# A nanobody against an acyl carrier protein

The target was an acyl carrier protein from Roseobacteraceae, a member of a family that shuttles growing acyl chains between enzymes.

Target sequence: MMEKRVKEWMISYIASVLDCEAETIEADATFDILGLDSVEAVIMAGLMEEEFRVAIDPLELYENPSIAAFAAHFVKQHAQTGSEAGTPA

Starting nanobody: QVQLQESGGGLVQPGGSLRLSCAASGSDSSIALMGWYRQAPGKQRELVAAIFSSGRTVYADSVKGRFTISRDNAKNTVYLQMNSLKPEDTAVYYCTAVLRGPPIAYWGQGTQVTVSS

Predicted structure:
Amino acid sequence: MMEKRVKEWMISYIASVLDCEAETIEADATFDILGLDSVEAVIMAGLMEEEFRVAIDPLELYENPSIAAFAAHFVKQHAQTGSEAGTPA
Amino acid sequence: QVQLQESGGGLVQPGGSLRLSCAASGSDSSIALMGWYRQAPGKQRELVAAIFSSGRTVYADSVKGRFTISRDNAKNTVYLQMNSLKPEDTAVYYCTAVLRGPPIAYWGQGTQVTVSS
């Protein structure tokens, strides 16, 4: 499922850049509570643009400021423009 | 499998300049992002600057206008030109690279930058 893939990607990135365990990352916490400042969130969105081949407006992060909220938004906003076939694997 | 080798740190007076370099080696994997973080004693590590493979750059507010990040694709090397250095810039500076796919960050060992009169 695309939403789960996006959440897992974000958790992996945030855990790696913050040097903490993935299981300590609360998907419902806001990015600032997780320790990701606004500039770091913009970097994450830029990496997601390249990974998922979509355009992300920084306002999307502001309006959906947690992993769970952003992943849900991402699927609604972007997954339909990518491909119906999705990722077969 | 990516190895990062930093250089260019040192001691400089306030208002001075330094240029950091970081070469990536050990893989032909596509590097989506290269960048610099820093950590001062008693502080959390913070972003300084990053550059995407596209050439797009991002800077922390505290360094905008003073620091410039650039990338030499032929050498797989990222640079940080640091001008108008302040004592507040004193930190260990870490190079990072993020690969495409699983977004795992690789880190250099760090290079000390000290700005003191």
């Amino acid at each position: 499922m695309m939403e789960k893939r996006v959440k897992e990607w974000m958790i992996s990135y945030i855990a790696s850049v913050l040097d903490c365990e993935a299981e300590t990352i609360e998907a419902d916490a806001t990015f600032d509570i997780l320790g990701l400042d606004s500039v770091e969130a913009v970097i994450m969105a830029g990496l997601m643009e390249e990974e998922f081949r979509v355009a992300i407006d920084p306002l999307e992060l502001y309006e959906n400021p947690s992993i769970a909220a952003f992943a849900a938004h991402f699927v609604k906003q972007h997954a339909q423009t990518g491909s119906e076939a999705g990722t077969p694997a | 499998q990516v190895q990062l080798q930093e250089s260019g740190g040192g001691l400089v007076q306030p208002g001075g300049s330094l240029r950091l370099s970081c070469a990536a080696s050990g893989s032909d994997s596509s590097i989506a992002l290269m960048g610099w973080y820093r950590q001062a004693p008693g502080k959390q590590r913070e972003l300084v600057a990053a550059i995407f493979s596209s050439g797009r750059t991002v800077y922390a507010d505290s360094v905008k206008g003073r620091f410039t990040i650039s990338r030499d694709n032929a050498k797989n090397t990222v640079y940080l030109q640091m001008n108008s250095l302040k004592p507040e810039d004193t930190a260990v500076y870490y190079c990072t690279a993020v690969l495409r796919g699983p977004p795992i960050a690789y880190w250099g060992q760090g290079t000390q930058v000290t700005v003191s009169s």

The site was mostly helical, with one stretch running from target Trp9 to Val17 and another from Val39 to Glu51, where glutamates flanked the hydrophobic Ile43 and Leu47. Numbering is sequential along each chain, not an antibody scheme.

Structures and binding effects were all computed with a model, not measured. Each mutant of the nanobody was compared with the best design so far, which we will call the reference.

## CDR3 and the helix bearing Ser16

We begin with A32S/S54N/A105L. Ala32 in CDR1 grazed target Leu47 and Glu50, Ser54 in CDR2 grazed that same glutamate, and Ala105 in CDR3 rested on target Ser16, hydrogen-bonding through its backbone. Predicted binding was stronger, and this became the reference. Ser32 hydrogen-bonded to target Glu50, Asn54 made no lasting contact, and Leu105 reached target Val17. Credit could not yet be assigned.

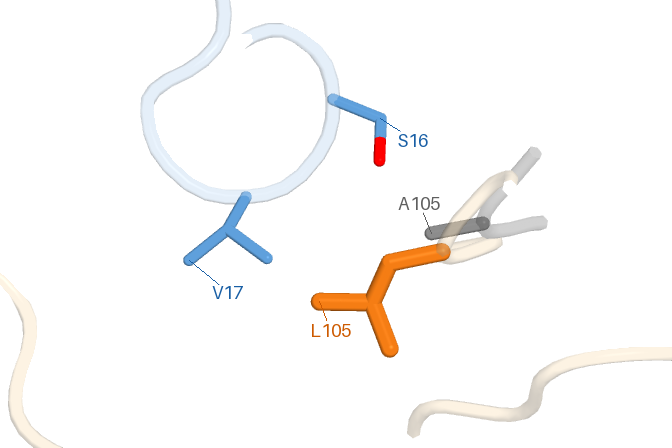
A105L beside target Ser16 and Val17, with the old side chain gray, the new one orange and target residues blue. These views use one predicted model apiece and draw its polar contacts as dashes; a bond that most other predictions lack is treated as absent in the text.

L105A reverted just the leucine lying against target Val17. The substitution was computed to be unfavorable. Alanine kept the backbone bond but fell short of the valine, suggesting that leucine's hydrophobic reach mattered.

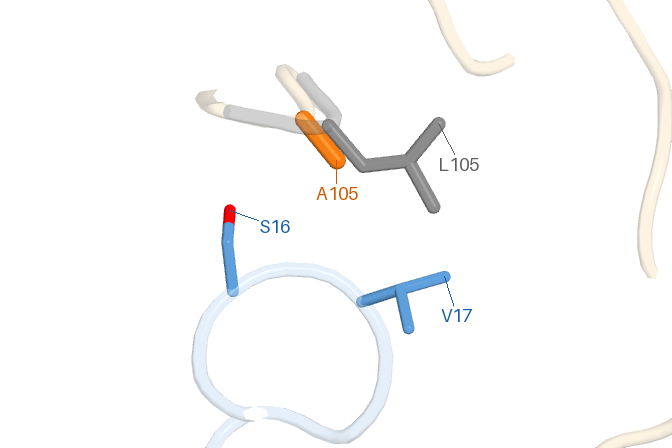
L105A with target Ser16 and Val17.

In A50I/Y59W/L105T, Leu105 changed along with two CDR2 residues: Ala50, against target Ile43, and Tyr59, which brushed target Val39. This mutant was less likely to bind, by the model. Ile50 still met target Ile43, Trp59 had no steady partner, and Thr105 kept target Val17 while adding a hydrogen bond to Ser16. No single culprit stood out.

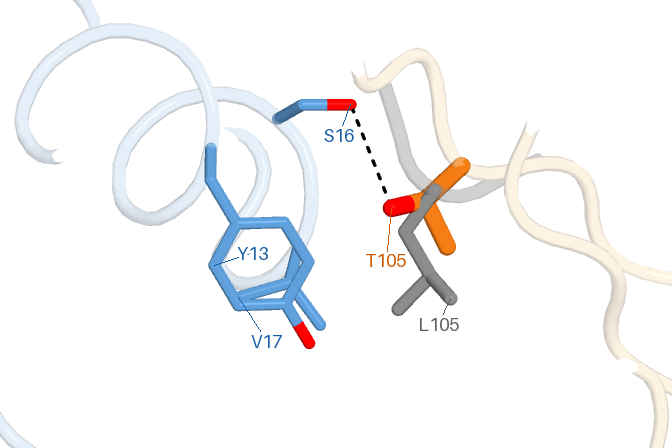
L105T with target Tyr13, Ser16 and Val17.

L105S put a small polar residue where leucine had covered target Val17. Predicted binding was much weaker. Only the backbone bond to target Ser16 remained at this position. Serine probably offered too little nonpolar surface, even compared with alanine.

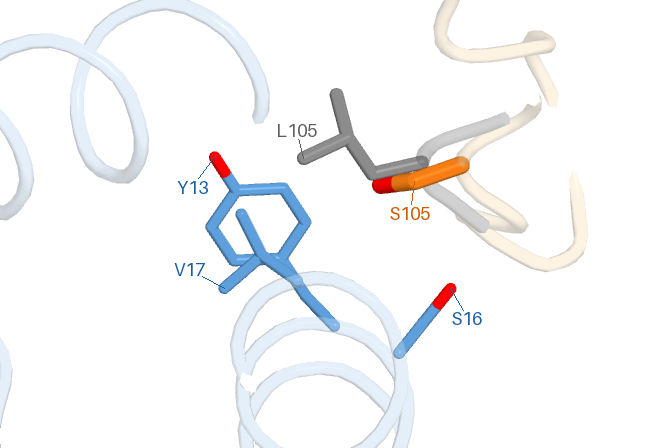
L105S with target Tyr13, Ser16 and Val17.

L99P altered a CDR3 residue with no consistent target contact. It was computed to be favorable and was carried forward. Proline made no contact either, but framework Trp107 gained a hydrogen bond to the backbone of target Ser16. The ring may have stiffened the loop in a useful shape.

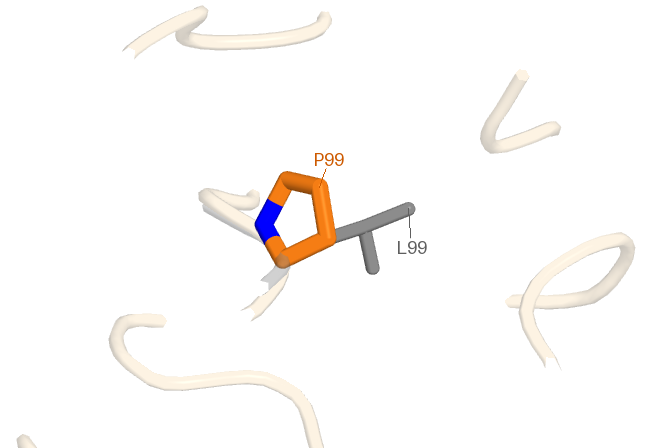
L99P, with no target residue close enough to draw.

## The loops across both helices

Next came F52Y/V58I/I104P. In CDR2, Phe52 covered target Ile43, Gly46 and Leu47, and Val58 met Ile43; in CDR3, Ile104 skimmed target Ser12 and Ser16. By the model, binding became far less likely. Tyr52 hydrogen-bonded to the backbone of target Ile43, and Ile58 still touched that residue. However, Pro103 lost its backbone bond to target Tyr13, and Leu105 left target Val17. The new proline may have distorted CDR3, though it was not tested alone.

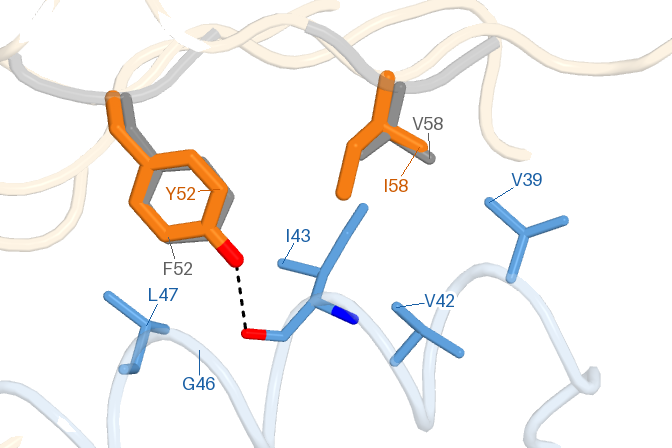
F52Y/V58I with target Val39, Val42, Ile43, Gly46 and Leu47.

L33V/Y59A/L105M changed CDR1's Leu33, seated on target Ile43 and Leu47, together with Tyr59 near target Val39 and Leu105 on target Ser16 and Val17. The combination was computed to be unfavorable. The replacements kept most of those contacts, while Pro103 lost its backbone bond to target Tyr13. The cause remained unclear.

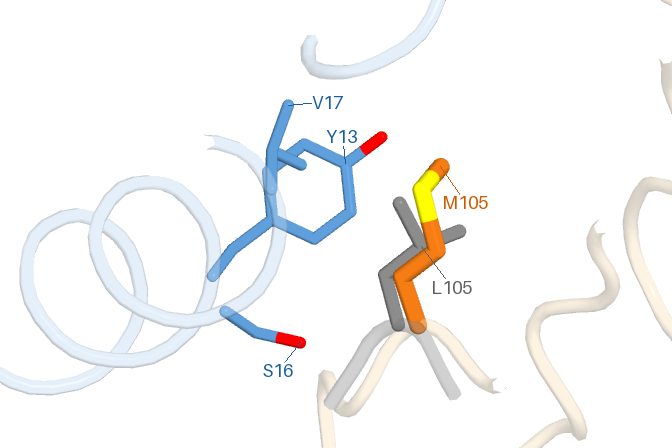
L105M with target Tyr13, Ser16 and Val17.

R100S/I104V/L105F stayed within CDR3. Arg100 then lay near the like charge of target Arg53, Ile104 skimmed target Ser12 and Ser16, and Leu105 leaned on target Ser16 and Val17. Predicted binding weakened. Ser100 had no steady contact, Val104 only grazed target Ser16, and Phe105 additionally reached target Tyr13. Meanwhile Leu33 and Val98 both lost target Leu47, so the bulkier ring may have shifted the nanobody.

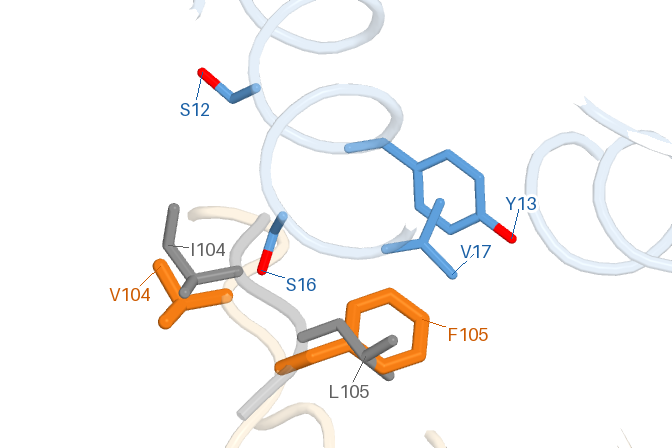
I104V/L105F with target Ser12, Tyr13, Ser16 and Val17.

L33F enlarged the side chain resting on target Ile43 and Leu47. This was computed to be strongly unfavorable. Phenylalanine touched both, but Pro103 and Trp107 lost their bonds to the target backbone, and nanobody Leu47 left target Glu40. The ring probably crowded the interface.

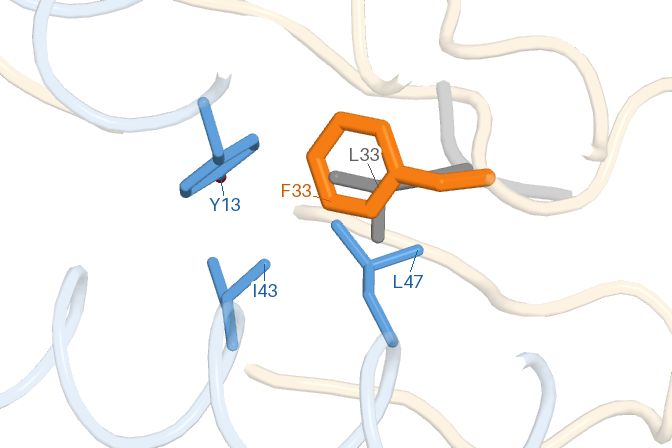
L33F with target Tyr13, Ile43 and Leu47.

With P102I we return to CDR3, at a proline without a steady target partner. The mutant was more likely to bind, by the model, and took over as the reference. Isoleucine also lacked a partner, but neighboring Pro103 gained a backbone hydrogen bond to target Ser12. Perhaps the freer backbone let the loop settle against the helix.

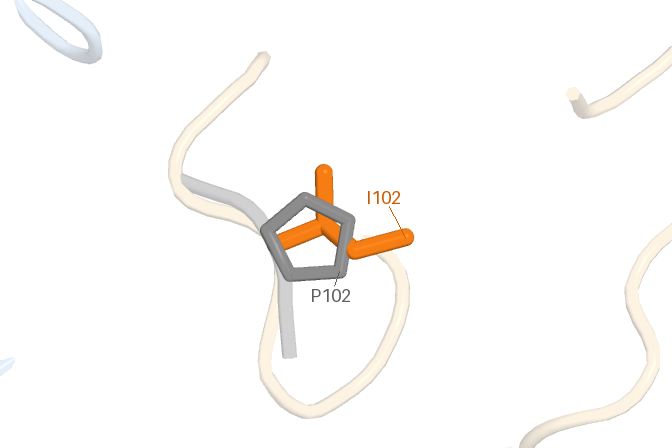
P102I, with no target residue near enough to show.

F52I replaced the ring spanning target Ile43, Gly46 and Leu47. The result was weaker predicted binding. Isoleucine held none of those contacts. Glycine leaves a shallow hollow on a helix, which a flat ring probably covered better than a shorter, branched chain.

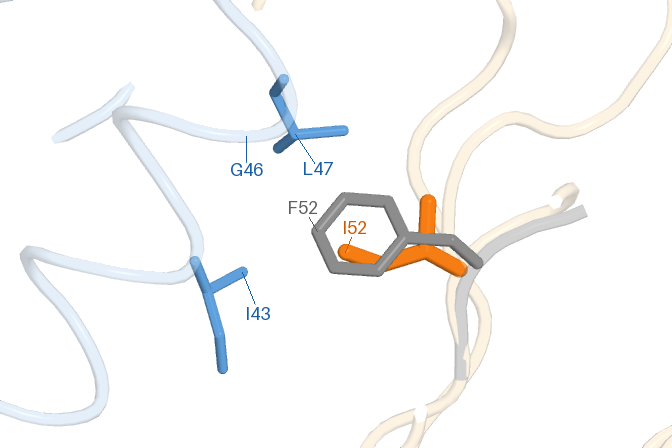
F52I with target Ile43, Gly46 and Leu47.

Now consider S53H/G101H/P103M. Ser53 and Gly101 lightly touched target Glu50 and Glu51, respectively, while Pro103 nestled against target Trp9 and Ser12 and made backbone bonds to Ser12 and Tyr13. These substitutions were computed to be unfavorable together. His53 found no partner, and His101 hydrogen-bonded to target Glu51. Met103 touched target Trp9 and Leu47 but lacked proline's backbone bonds, a plausible source of the loss.

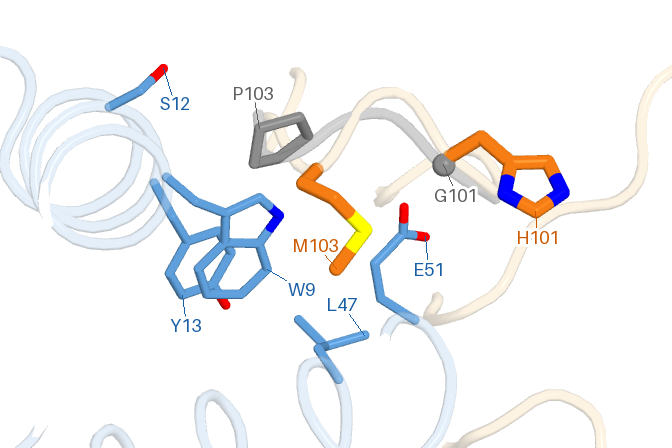
G101H/P103M with target Trp9, Ser12, Tyr13, Leu47 and Glu51.

S32L/L33N/L105E swapped polarity at Ser32, bonded to target Glu50, at Leu33, on target Ile43 and Leu47, and at Leu105, on target Val17. Predicted binding fell sharply. Leu32 lay against target Leu47 and Glu50 without the hydrogen bond, Asn33 lost target Ile43, and Glu105 set a charge beside target Val17. Each was a plausible chemical mismatch, but their shares could not be separated.

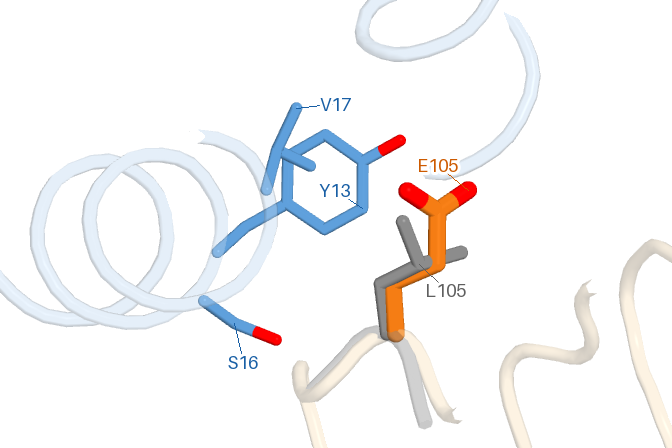
L105E with target Tyr13, Ser16 and Val17.

## Around Ile43, Leu47 and Glu50

F52Y, now alone, added a hydroxyl to the ring over target Ile43, Gly46 and Leu47. Predicted binding was essentially unchanged, and the reference stayed. Tyrosine still covered target Gly46 and Leu47, and traded packing on Ile43 for a bond to its backbone. Either aromatic seemed acceptable, which pointed to V58I, I104P or the combination as the earlier problem.

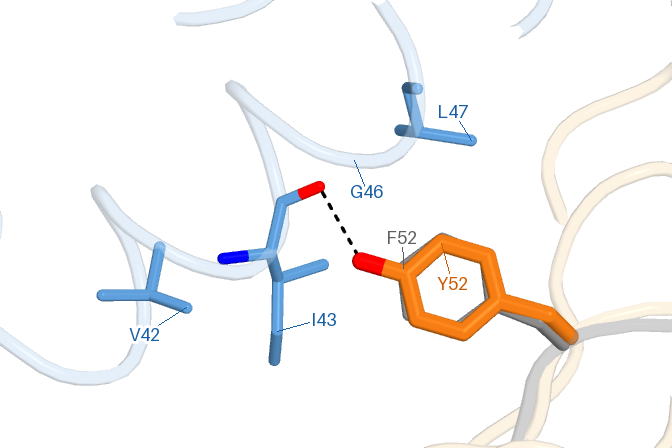
F52Y with target Val42, Ile43, Gly46 and Leu47.

L33F was then tried on the reference carrying Ile102, where leucine still met target Ile43 and Leu47. The model made this mutant less likely to bind. Phenylalanine kept both partners, but nanobody Leu47 lost target Glu40 and Val58 lost target Val39, again suggesting excess bulk.

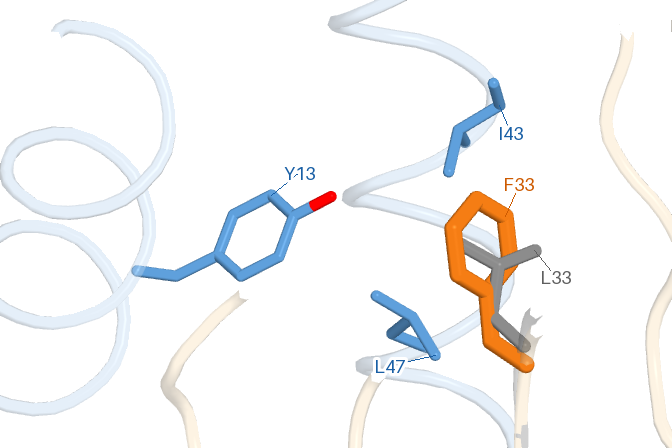
L33F with neighboring target residues Tyr13, Ile43 and Leu47.

R100S removed an arginine that, in this reference, formed a salt bridge with target Glu50. The substitution was computed to be about neutral and was not kept. Serine only brushed the glutamate. The bridge may have been worth little because water competes well for exposed charges.

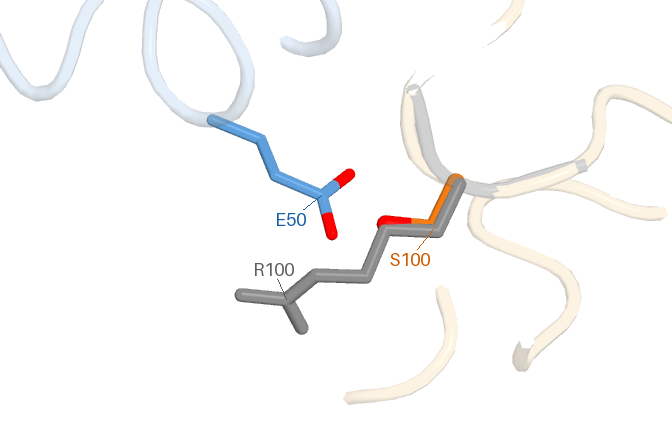
R100S with target Glu50.

L33I kept the size of the leucine on target Ile43 and Leu47 but moved its branch. Predicted binding was weaker. Isoleucine retained only target Leu47, and framework Arg45 lost a salt bridge to target Asp19. Shape apparently mattered here as well as hydrophobicity.

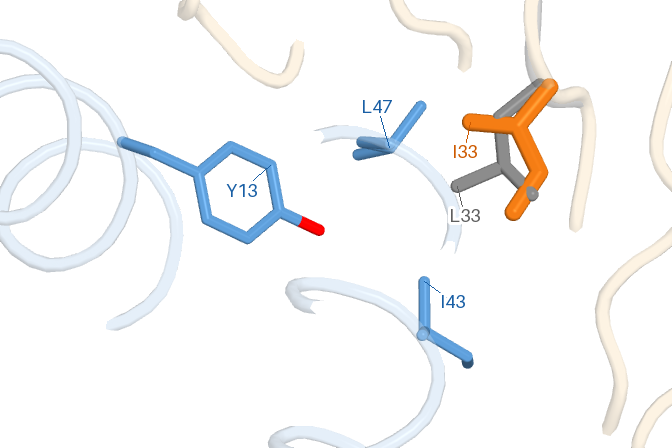
L33I with target Tyr13, Ile43 and Leu47.

V98F/P103Y/I104T changed Val98 on target Leu47, Pro103 against target Trp9, Ser12 and Tyr13, and Ile104 on target Ser16. The mutant was far less likely to bind, by the model. Phe98 added contacts with target Trp9 and Tyr13, but Tyr103 lacked the backbone bond to Tyr13, and Thr104 only skimmed the helix. The added rings may have overfilled the space.

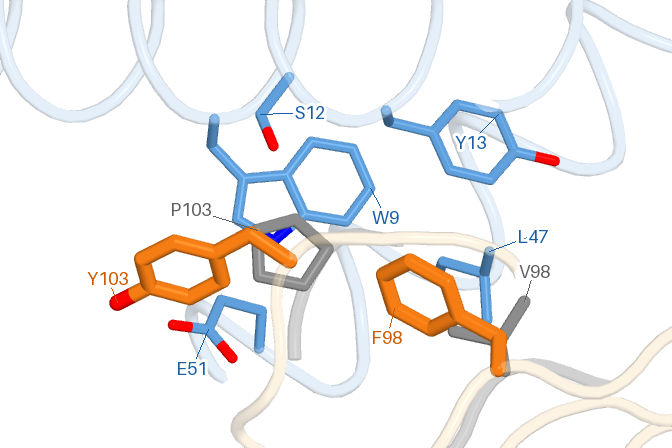
V98F/P103Y with target Trp9, Ser12, Tyr13, Leu47 and Glu51.

## The whole interface

The best design overall carried A32S/S54N/L99P/P102I/A105L. Its predicted binding was much stronger than the starting nanobody's, and the model was confident in the interface.

Final sequence: QVQLQESGGGLVQPGGSLRLSCAASGSDSSISLMGWYRQAPGKQRELVAAIFSNGRTVYADSVKGRFTISRDNAKNTVYLQMNSLKPEDTAVYYCTAVPRGIPILYWGQGTQVTVSS

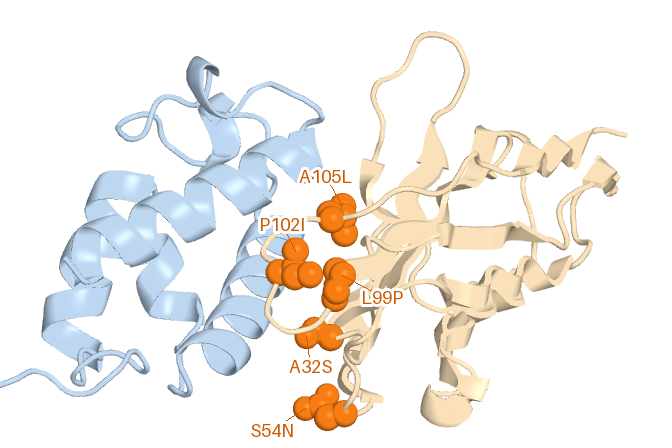
The final complex, with the target pale blue, the nanobody pale orange and side chains that differ from the start as orange spheres.

So what did this target want? The predictions favored fitted hydrophobic side chains: leucine at nanobody position 33 over target Ile43 and Leu47, phenylalanine or tyrosine at 52 over target Gly46, and leucine at 105 against target Val17. They also favored Pro99 and Ile102, which probably shaped CDR3 while Pro103 and Trp107 held the helix bearing target Ser16.

Around that core, Ser32, Tyr37, Arg45 and Arg56 paired with target Glu50, Glu40, Asp19 and Glu49, respectively, though none was tested alone. The salt bridge from Arg100 appeared dispensable.

The predictions argued against phenylalanine or isoleucine at 33, isoleucine at 52, and alanine or serine at 105. Replacing Pro103 or Ile104 also fared poorly, although only combinations were tried. An added contact was no guarantee of stronger predicted binding, especially when others were lost to make room for it.